Editing a minibinder against an Aha1-like domain from Micrococcales

The target was an Activator of Hsp90 ATPase homologue 1/2-like C-terminal domain-containing protein from Micrococcales, or possibly one domain of it. Its sequence was: MTDLGYDIERTFDAPRDLVWKMWTDPQHFSYWWGGTAVDVPLESITFDVRPGGVWNAQMVGEGWSINWVGEFWEVDEPEKLVIAFTDDASNPARDTFTVVLTEHGDGTHMLLQQRGGNLTAEQYEQAREGTASFMDAMAERLAEVQTS

The binder began as this 71-residue helical design: MRRSRRRRRRRRRIRRLKRKAFRLAVPIMRRNGDSTMIFGYLIMFIENMDPDDLEKILEALEKMLEEIEER

Co-folded model of the target and the binder:
């Protein structure tokens, strides 16, 4: 029995500590998570970045909101992050994000895994494509921060 | 200049289509969904959708929401 999910591998032209901040600093996370049509208000983000710490954020649109709630399970800065999360706090089931960062020349290779089996394989593939598009926004933020 | 203006108009149109799709889809999922992670999936699905497909899906979403509201 295997947990269904997806993997994304991507190289960023940025050092690991900056890519780490894209996942752990609310000001950066709010920029890229959710893409172009969804707002993630900075004031909605609570990250207590330590094992057992709270991971909360909202996605907000016209007439709707989704509360992401979760917990950091592993925090091995700047190398590995594991987050357990859900979009429905009333349901005990969780998926995990596992983020592994390794040096790649002057840049960073990221392996992102989502696991949990709460979606079908087809839904995970569609989620992979959407999450990959969020990574374009992350790359834009990384470039912006480095050219300031 | 003309290319830059066209790109800005296209991006604004795509953003409006996505916002409309989310406005329609989230209530549908809340009424029908017992599944964990389904809202996160929906966000990612719509965000990655080609704009031509988005227009097709909007019509379907409107029909689904109308059907649910009549129940």
């Amino acid at each position: 029995m295997t947990d269904l999910g997806y993997d994304i591998e991507r190289t960023f032209d940025a050092p690991r500590d900056l890519v780490w901040k894209m996942w752990t600093d609310p000001q950066h996370f709010s920029y890229w998570w959710g893409g172009t049509a969804v707002d993630v208000p900075l004031e909605s983000i609570t990250f207590d970045v330590r094992p057992g710490g709270v991971w909360n954020a909202q996605m907000v649109g016209e007439g709707w909101s989704i509360n992401w709630v979760g917990e950091f399970w592993e925090v091995d800065e700047p190398e590995k992050l594991v987050i357990a999360f859900t979009d429905d706090a009333s349901n005990p089931a969780r998926d995990t994000f596992t983020v592994v960062l390794t040096e790649h020349g002057d840049g960073t290779h990221m392996l992102l895994q989502q696991r949990g089996g709460n979606l079908t394989a087809e839904q995970y593939e569609q989620a992979r494509e959407g999450t990959a598009s969020f990574m374009d926004a992350m790359a834009e933020r990384l470039a912006e921060v480095q050219t300031s | 200049m003309r290319r830059s203006r066209r790109r800005r108009r296209r991006r604004r149109r795509i953003r409006r289509l996505k916002r409309k799709a989310f406005r329609l889809a989230v209530p549908i999922m809340r009424r029908n969904g017992d599944s964990t992670m389904i809202f996160g999936y929906l966000i990612m699905f719509i965000e990655n959708m080609d704009p031509d497909d988005l227009e097709k899906i909007l019509e379907a979403l409107e029909k689904m929401l109308e059907e649910i509201e009549e129940r």

The site on the target combined hydrophobic strand residues, including M59, W64, I66 and F85, with a helical face running from Q123 to F134 and loops carrying the acidic E62 and D87. The binder met it with its first two helices. All structures and outcomes here came from computational prediction, and nothing was measured in a lab. Each round edited the best binder so far, the incumbent, and an edit was carried forward only if it ranked better.

In round one, I43->M in the second helix ranked worse than the starting design. Isoleucine had rested against the target's M59 and I66, whereas the methionine variant could not be placed with confidence. Both side chains are hydrophobic, so the compact, branched shape of isoleucine probably mattered.

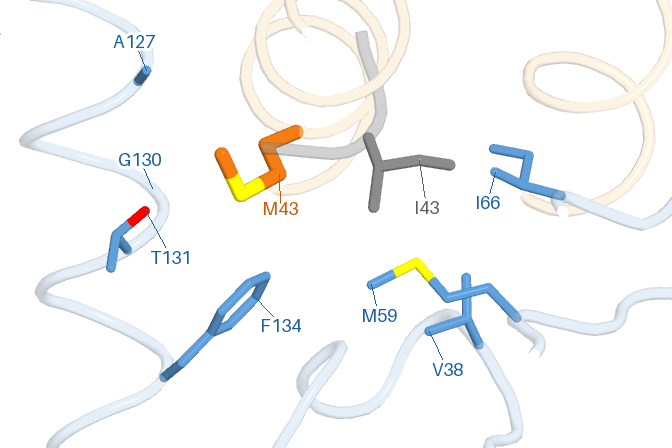
I43->M is shown near the target's M59, I66 and F134, with the old side chain gray, the new one orange and target residues blue. Only one of the repeated predictions is pictured each time, with dashes for its possible hydrogen bonds; the text counts only contacts that most of the models share.

Round two tried F45->K in the same helix, and it outperformed the incumbent in silico. Phenylalanine had leaned on the target's Q126, while lysine found no lasting partner. The binder shifted, bringing its T36 against the target's I66 and D87 and giving up some first-helix contacts with the target's A37 and V38. Removing a bulky ring from a polar edge may have allowed a better seating. K45 was kept.

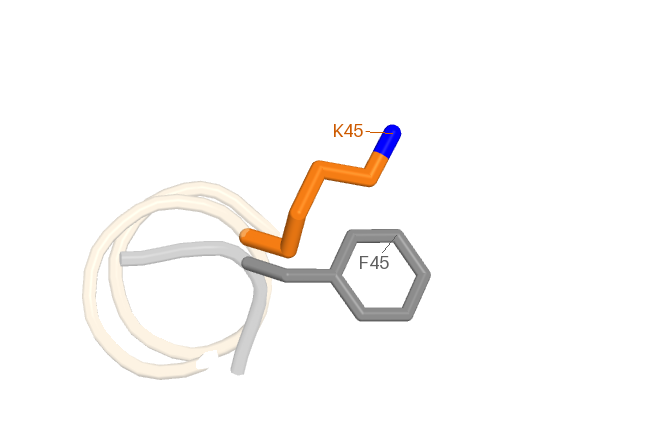
F45->K is shown with the old binder laid onto the new pose and no target residue near enough to draw.

F22->W, in round three, was predicted to destabilize the complex severely. This first-helix phenylalanine had lain against the target's W64, and with tryptophan no reliable arrangement emerged. The larger double ring may have had too little room.

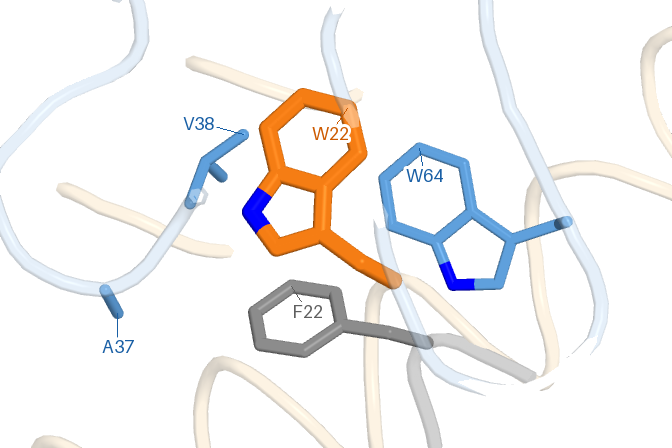
F22->W is shown beside the target's A37, V38 and W64.

Next door, round four's R23->L was far inferior by the score. Arginine had formed a salt bridge with the target's E62, but leucine only grazed that residue and the adjacent G63. A shorter, uncharged side chain cannot pair with a carboxylate, which likely explained the loss.

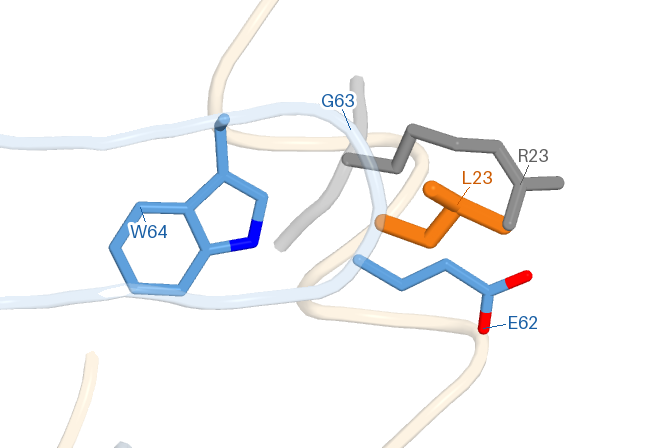
R23->L is shown with the target's E62, G63 and W64.

Round five made E47->N in the second helix and left the ranking about level. Glutamate had touched the target's A37; asparagine instead hydrogen-bonded to the target's S133 and met its F134. The binder moved, regaining first-helix contacts with A37 while its own T36 lost hold of the target's I66 and D87. These changes may have cancelled out, and E47 stayed.

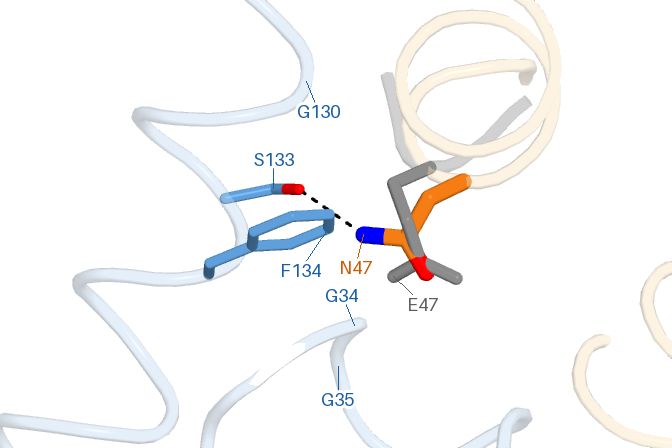
E47->N is shown near the target's S133 and F134, with the old binder laid onto the new pose.

With I38->G, in round six, the design ranked far worse. Isoleucine, early in the second helix, had sat against the target's Q123 and Q126, and the glycine variant had no dependable placement. Glycine offers no side chain and tends to loosen helices, and either effect could have been responsible.

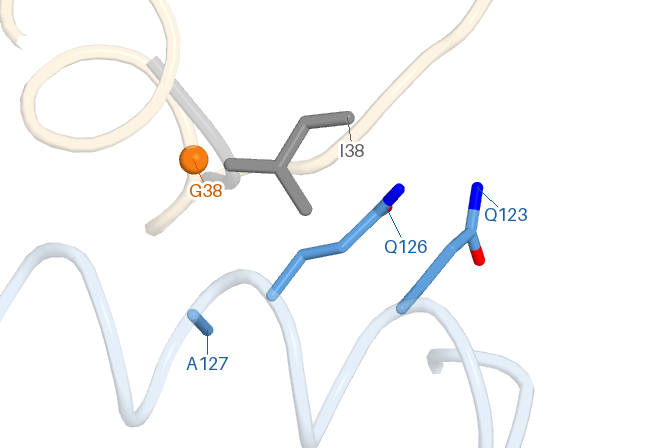
I38->G is shown by the target's Q123, Q126 and A127, with the variant laid onto the earlier pose.

Round seven's M37->W was expected to reduce affinity sharply. This second-helix methionine had nestled among the target's W68, F85, T86, D87, D95 and L119, with its backbone hydrogen-bonded to D87. Tryptophan left the binding mode uncertain, plausibly because a broad, rigid ring could not enter a recess that suited a flexible chain.

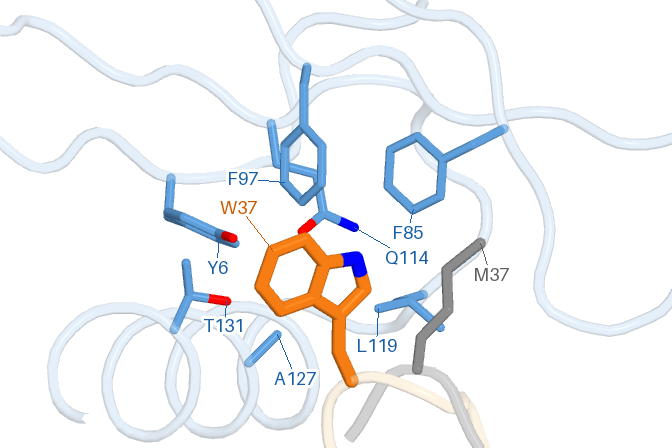
M37->W is shown among the target's F85, F97, Q114 and L119, with the variant laid onto the earlier pose.

At the same position, M37->T underperformed heavily in silico in round eight. Methionine's extensive contacts again gave way to an unresolved complex. Threonine is short and polar and probably could not fill the recess. Taken with tryptophan, it suggested a need for both reach and a slender shape.

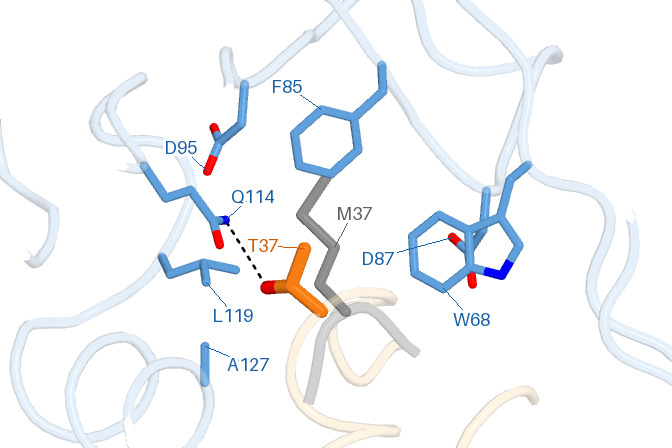
M37->T is shown with the target's W68, F85, D95 and L119.

Round nine brought I38->Q, which was about equal by the score. Where isoleucine had touched the target's Q123 and Q126, glutamine hydrogen-bonded to Q123 and, through its backbone, to the target's D87. The binder shifted, trading its T36 contacts for first-helix ones, as in round five. The position apparently accepted a polar side chain more readily than none, but I38 remained.

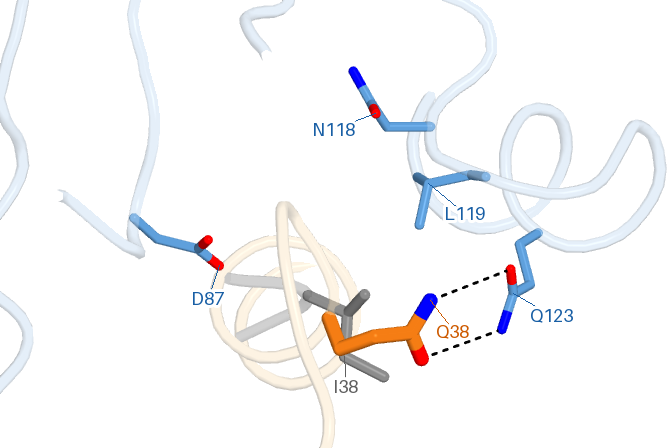
I38->Q is shown near the target's D87, L119 and Q123, with the old binder laid onto the new pose.

In round ten, Y41->R was predicted to destabilize the complex greatly. From the second helix, tyrosine had lain across the target's Q126 and E129. Arginine might in principle have paired with that glutamate, yet no trustworthy pose appeared. The flat ring seemed more useful here than a complementary charge.

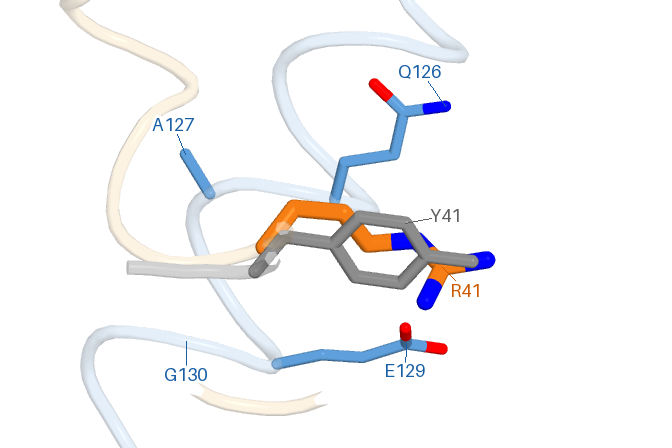
Y41->R is shown against the target's Q126, E129 and G130.

Round eleven introduced T36->M at the start of the second helix, an edit expected to enhance affinity. Methionine kept threonine's contact with the target's I66 and its backbone hydrogen bond to the target's D87, and added side-chain packing against D87 and the target's W68. Threonine's side-chain hydrogen bond disappeared, but the binder's S35 now supplied one to D87, while the binder's M37 let go of D87 and the adjacent T86. Better coverage of the hydrophobic strands may have outweighed the losses. M36 joined K45 in the incumbent.

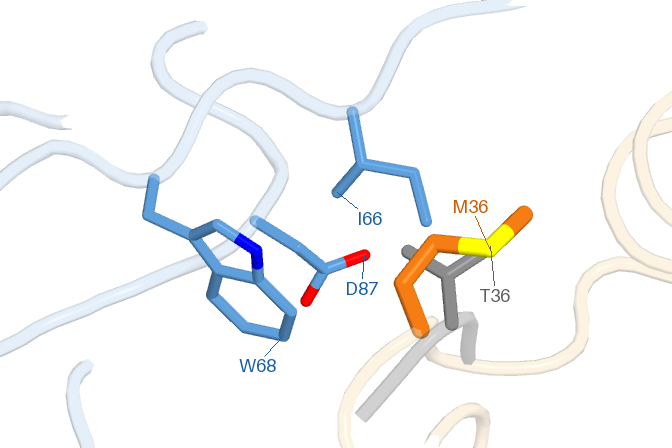
T36->M is shown with the target's I66, W68 and D87.

M44->F, in round twelve, performed much like the incumbent in silico and was not retained. Methionine had reached from the second helix to the target's E129 and S133, whereas phenylalanine met only S133. This polar surface seemed fairly indifferent to which of the two covered it.

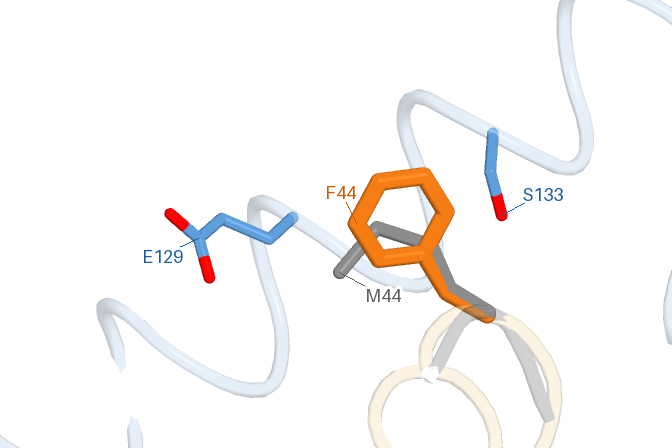
M44->F is shown beside the target's E129 and S133.

Round thirteen placed E69->R in the third helix, and the ranking hardly moved. Neither residue made a persistent contact with the target, so the charge reversal presumably went unfelt at the interface. E69 stayed.

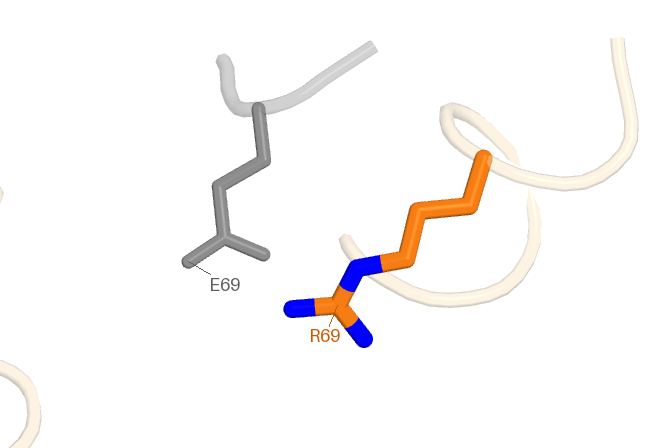
E69->R is shown with the old binder laid onto the new pose and no target residue within drawing range.

G40->P, in round fourteen, was superior by the score. Glycine had only brushed the target's G130, S133 and F134, while proline settled against G130 and F134. The binder's I43 also gained contact with the target's M59, and its M44 with G130, although its M36 and I38 lost the target's W68 and Q126, respectively. Proline often disrupts helices, but near the beginning of the second helix it may have filled a gap and stiffened the backbone at little cost. P40 was carried forward with M36 and K45.

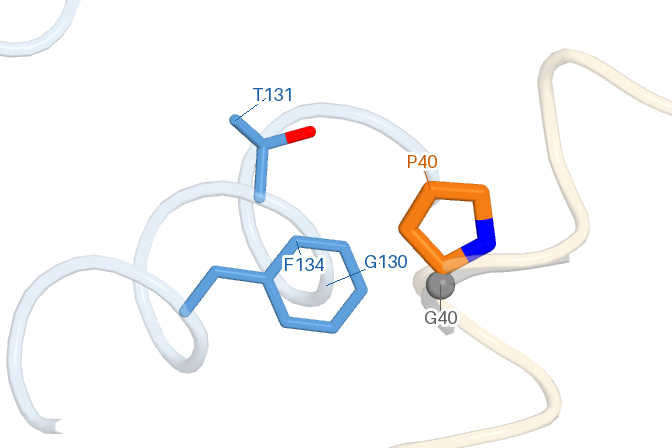
G40->P is shown facing the target's G130, T131 and F134.

Round fifteen's R19->K, in the first helix, was expected to leave affinity about unchanged. Arginine had formed a salt bridge with the target's E62, which lysine scarcely reached. This bridge seemed dispensable, perhaps because the binder's R23 paired with the same glutamate. R19 was retained.

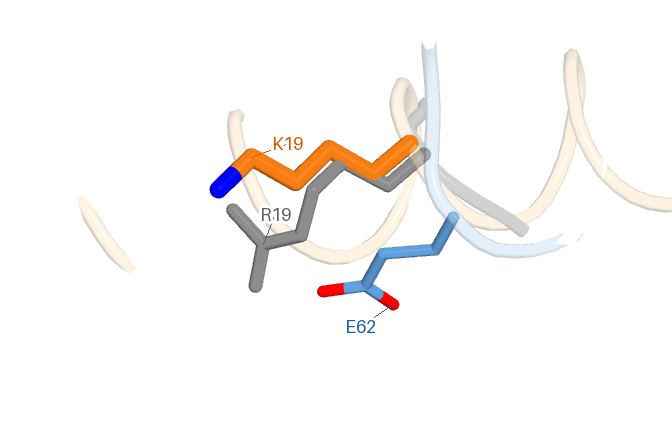
R19->K is shown next to the target's E62.

In round sixteen, F39->P ranked far worse. Phenylalanine had spanned the target's M59, W64 and I66, and the proline variant could not be positioned reliably. Unlike the edit at position 40, this one removed a large ring from a hydrophobic patch, probably leaving it uncovered. Two consecutive prolines may also have distorted the second helix.

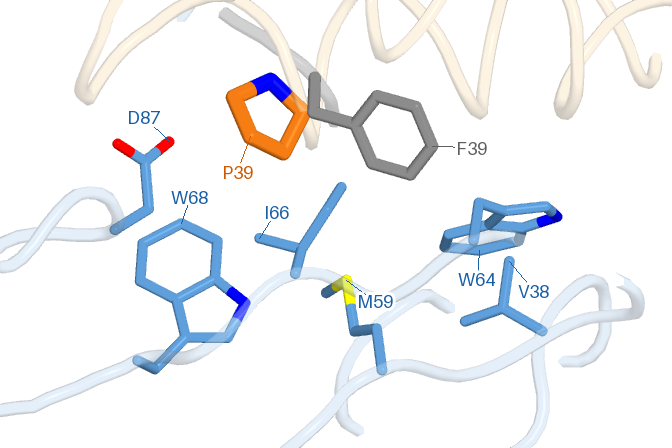
F39->P is shown among the target's M59, W64, I66 and W68.

Y41->F roughly matched the incumbent in silico in round seventeen. Phenylalanine preserved tyrosine's contacts with the target's Q126 and E129, though the binder's R19 lost its bridge to the target's E62. Set beside the arginine result at position 41, this suggested that the ring mattered more than the hydroxyl. Y41 stayed.

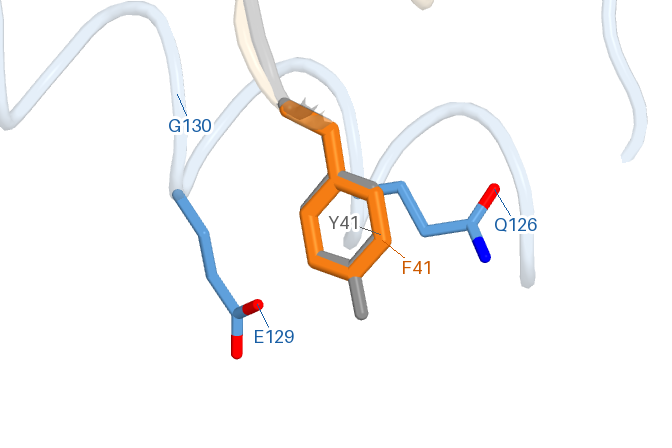
Y41->F is shown with the target's Q126, E129 and G130.

Round eighteen tried I38->L, with no appreciable change in the predicted stability of the complex. Isoleucine had touched the target's L119 and Q123, and leucine kept only Q123. The binder's M37 also lost L119, and its Y41 lost the target's E129. The contacts did not explain why these losses cost so little, and the edit was not adopted.

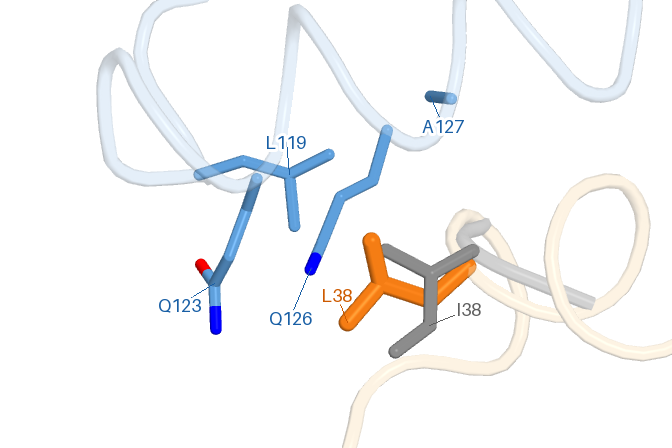
I38->L is shown near the target's L119, Q123 and Q126.

The best design overall carried T36->M, G40->P and F45->K. It ranked far better than the start, and its interface was predicted with confidence. Its sequence was: MRRSRRRRRRRRRIRRLKRKAFRLAVPIMRRNGDSMMIFPYLIMKIENMDPDDLEKILEALEKMLEEIEER

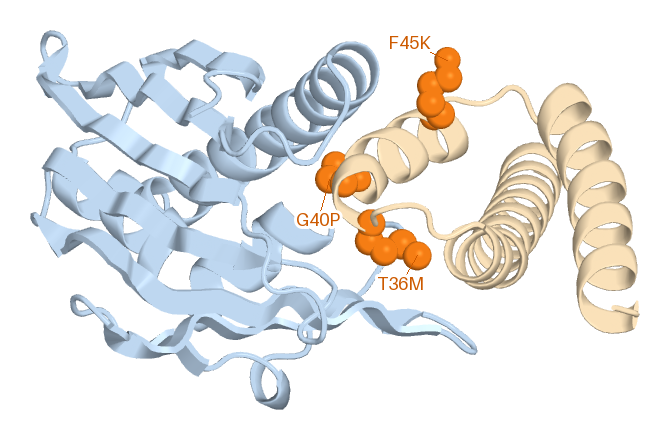
The whole final complex is shown with the target pale blue, the binder pale orange and the side chains changed by T36->M, G40->P and F45->K as orange spheres.

The predictions favored a binder whose second helix presented a closely fitted hydrophobic face. That meant methionine at 36 against the target's I66, methionine at 37 reaching the target's F85 and L119, phenylalanine at 39 and isoleucine at 43 by the target's M59, and proline at 40 against the target's G130 and F134. They also favored an aromatic ring at 41 and lysine over phenylalanine at 45. On the first helix, they preferred phenylalanine at 22 beside the target's W64 and arginine at 23 paired with the target's E62. Binder positions 19, 44, 47 and 69 tolerated the one alternative tried at each, and 38 accepted glutamine or leucine. The choices to avoid, by these predictions, were tryptophan at 22, leucine at 23, tryptophan or threonine at 37, glycine at 38, proline at 39, arginine at 41 and methionine at 43.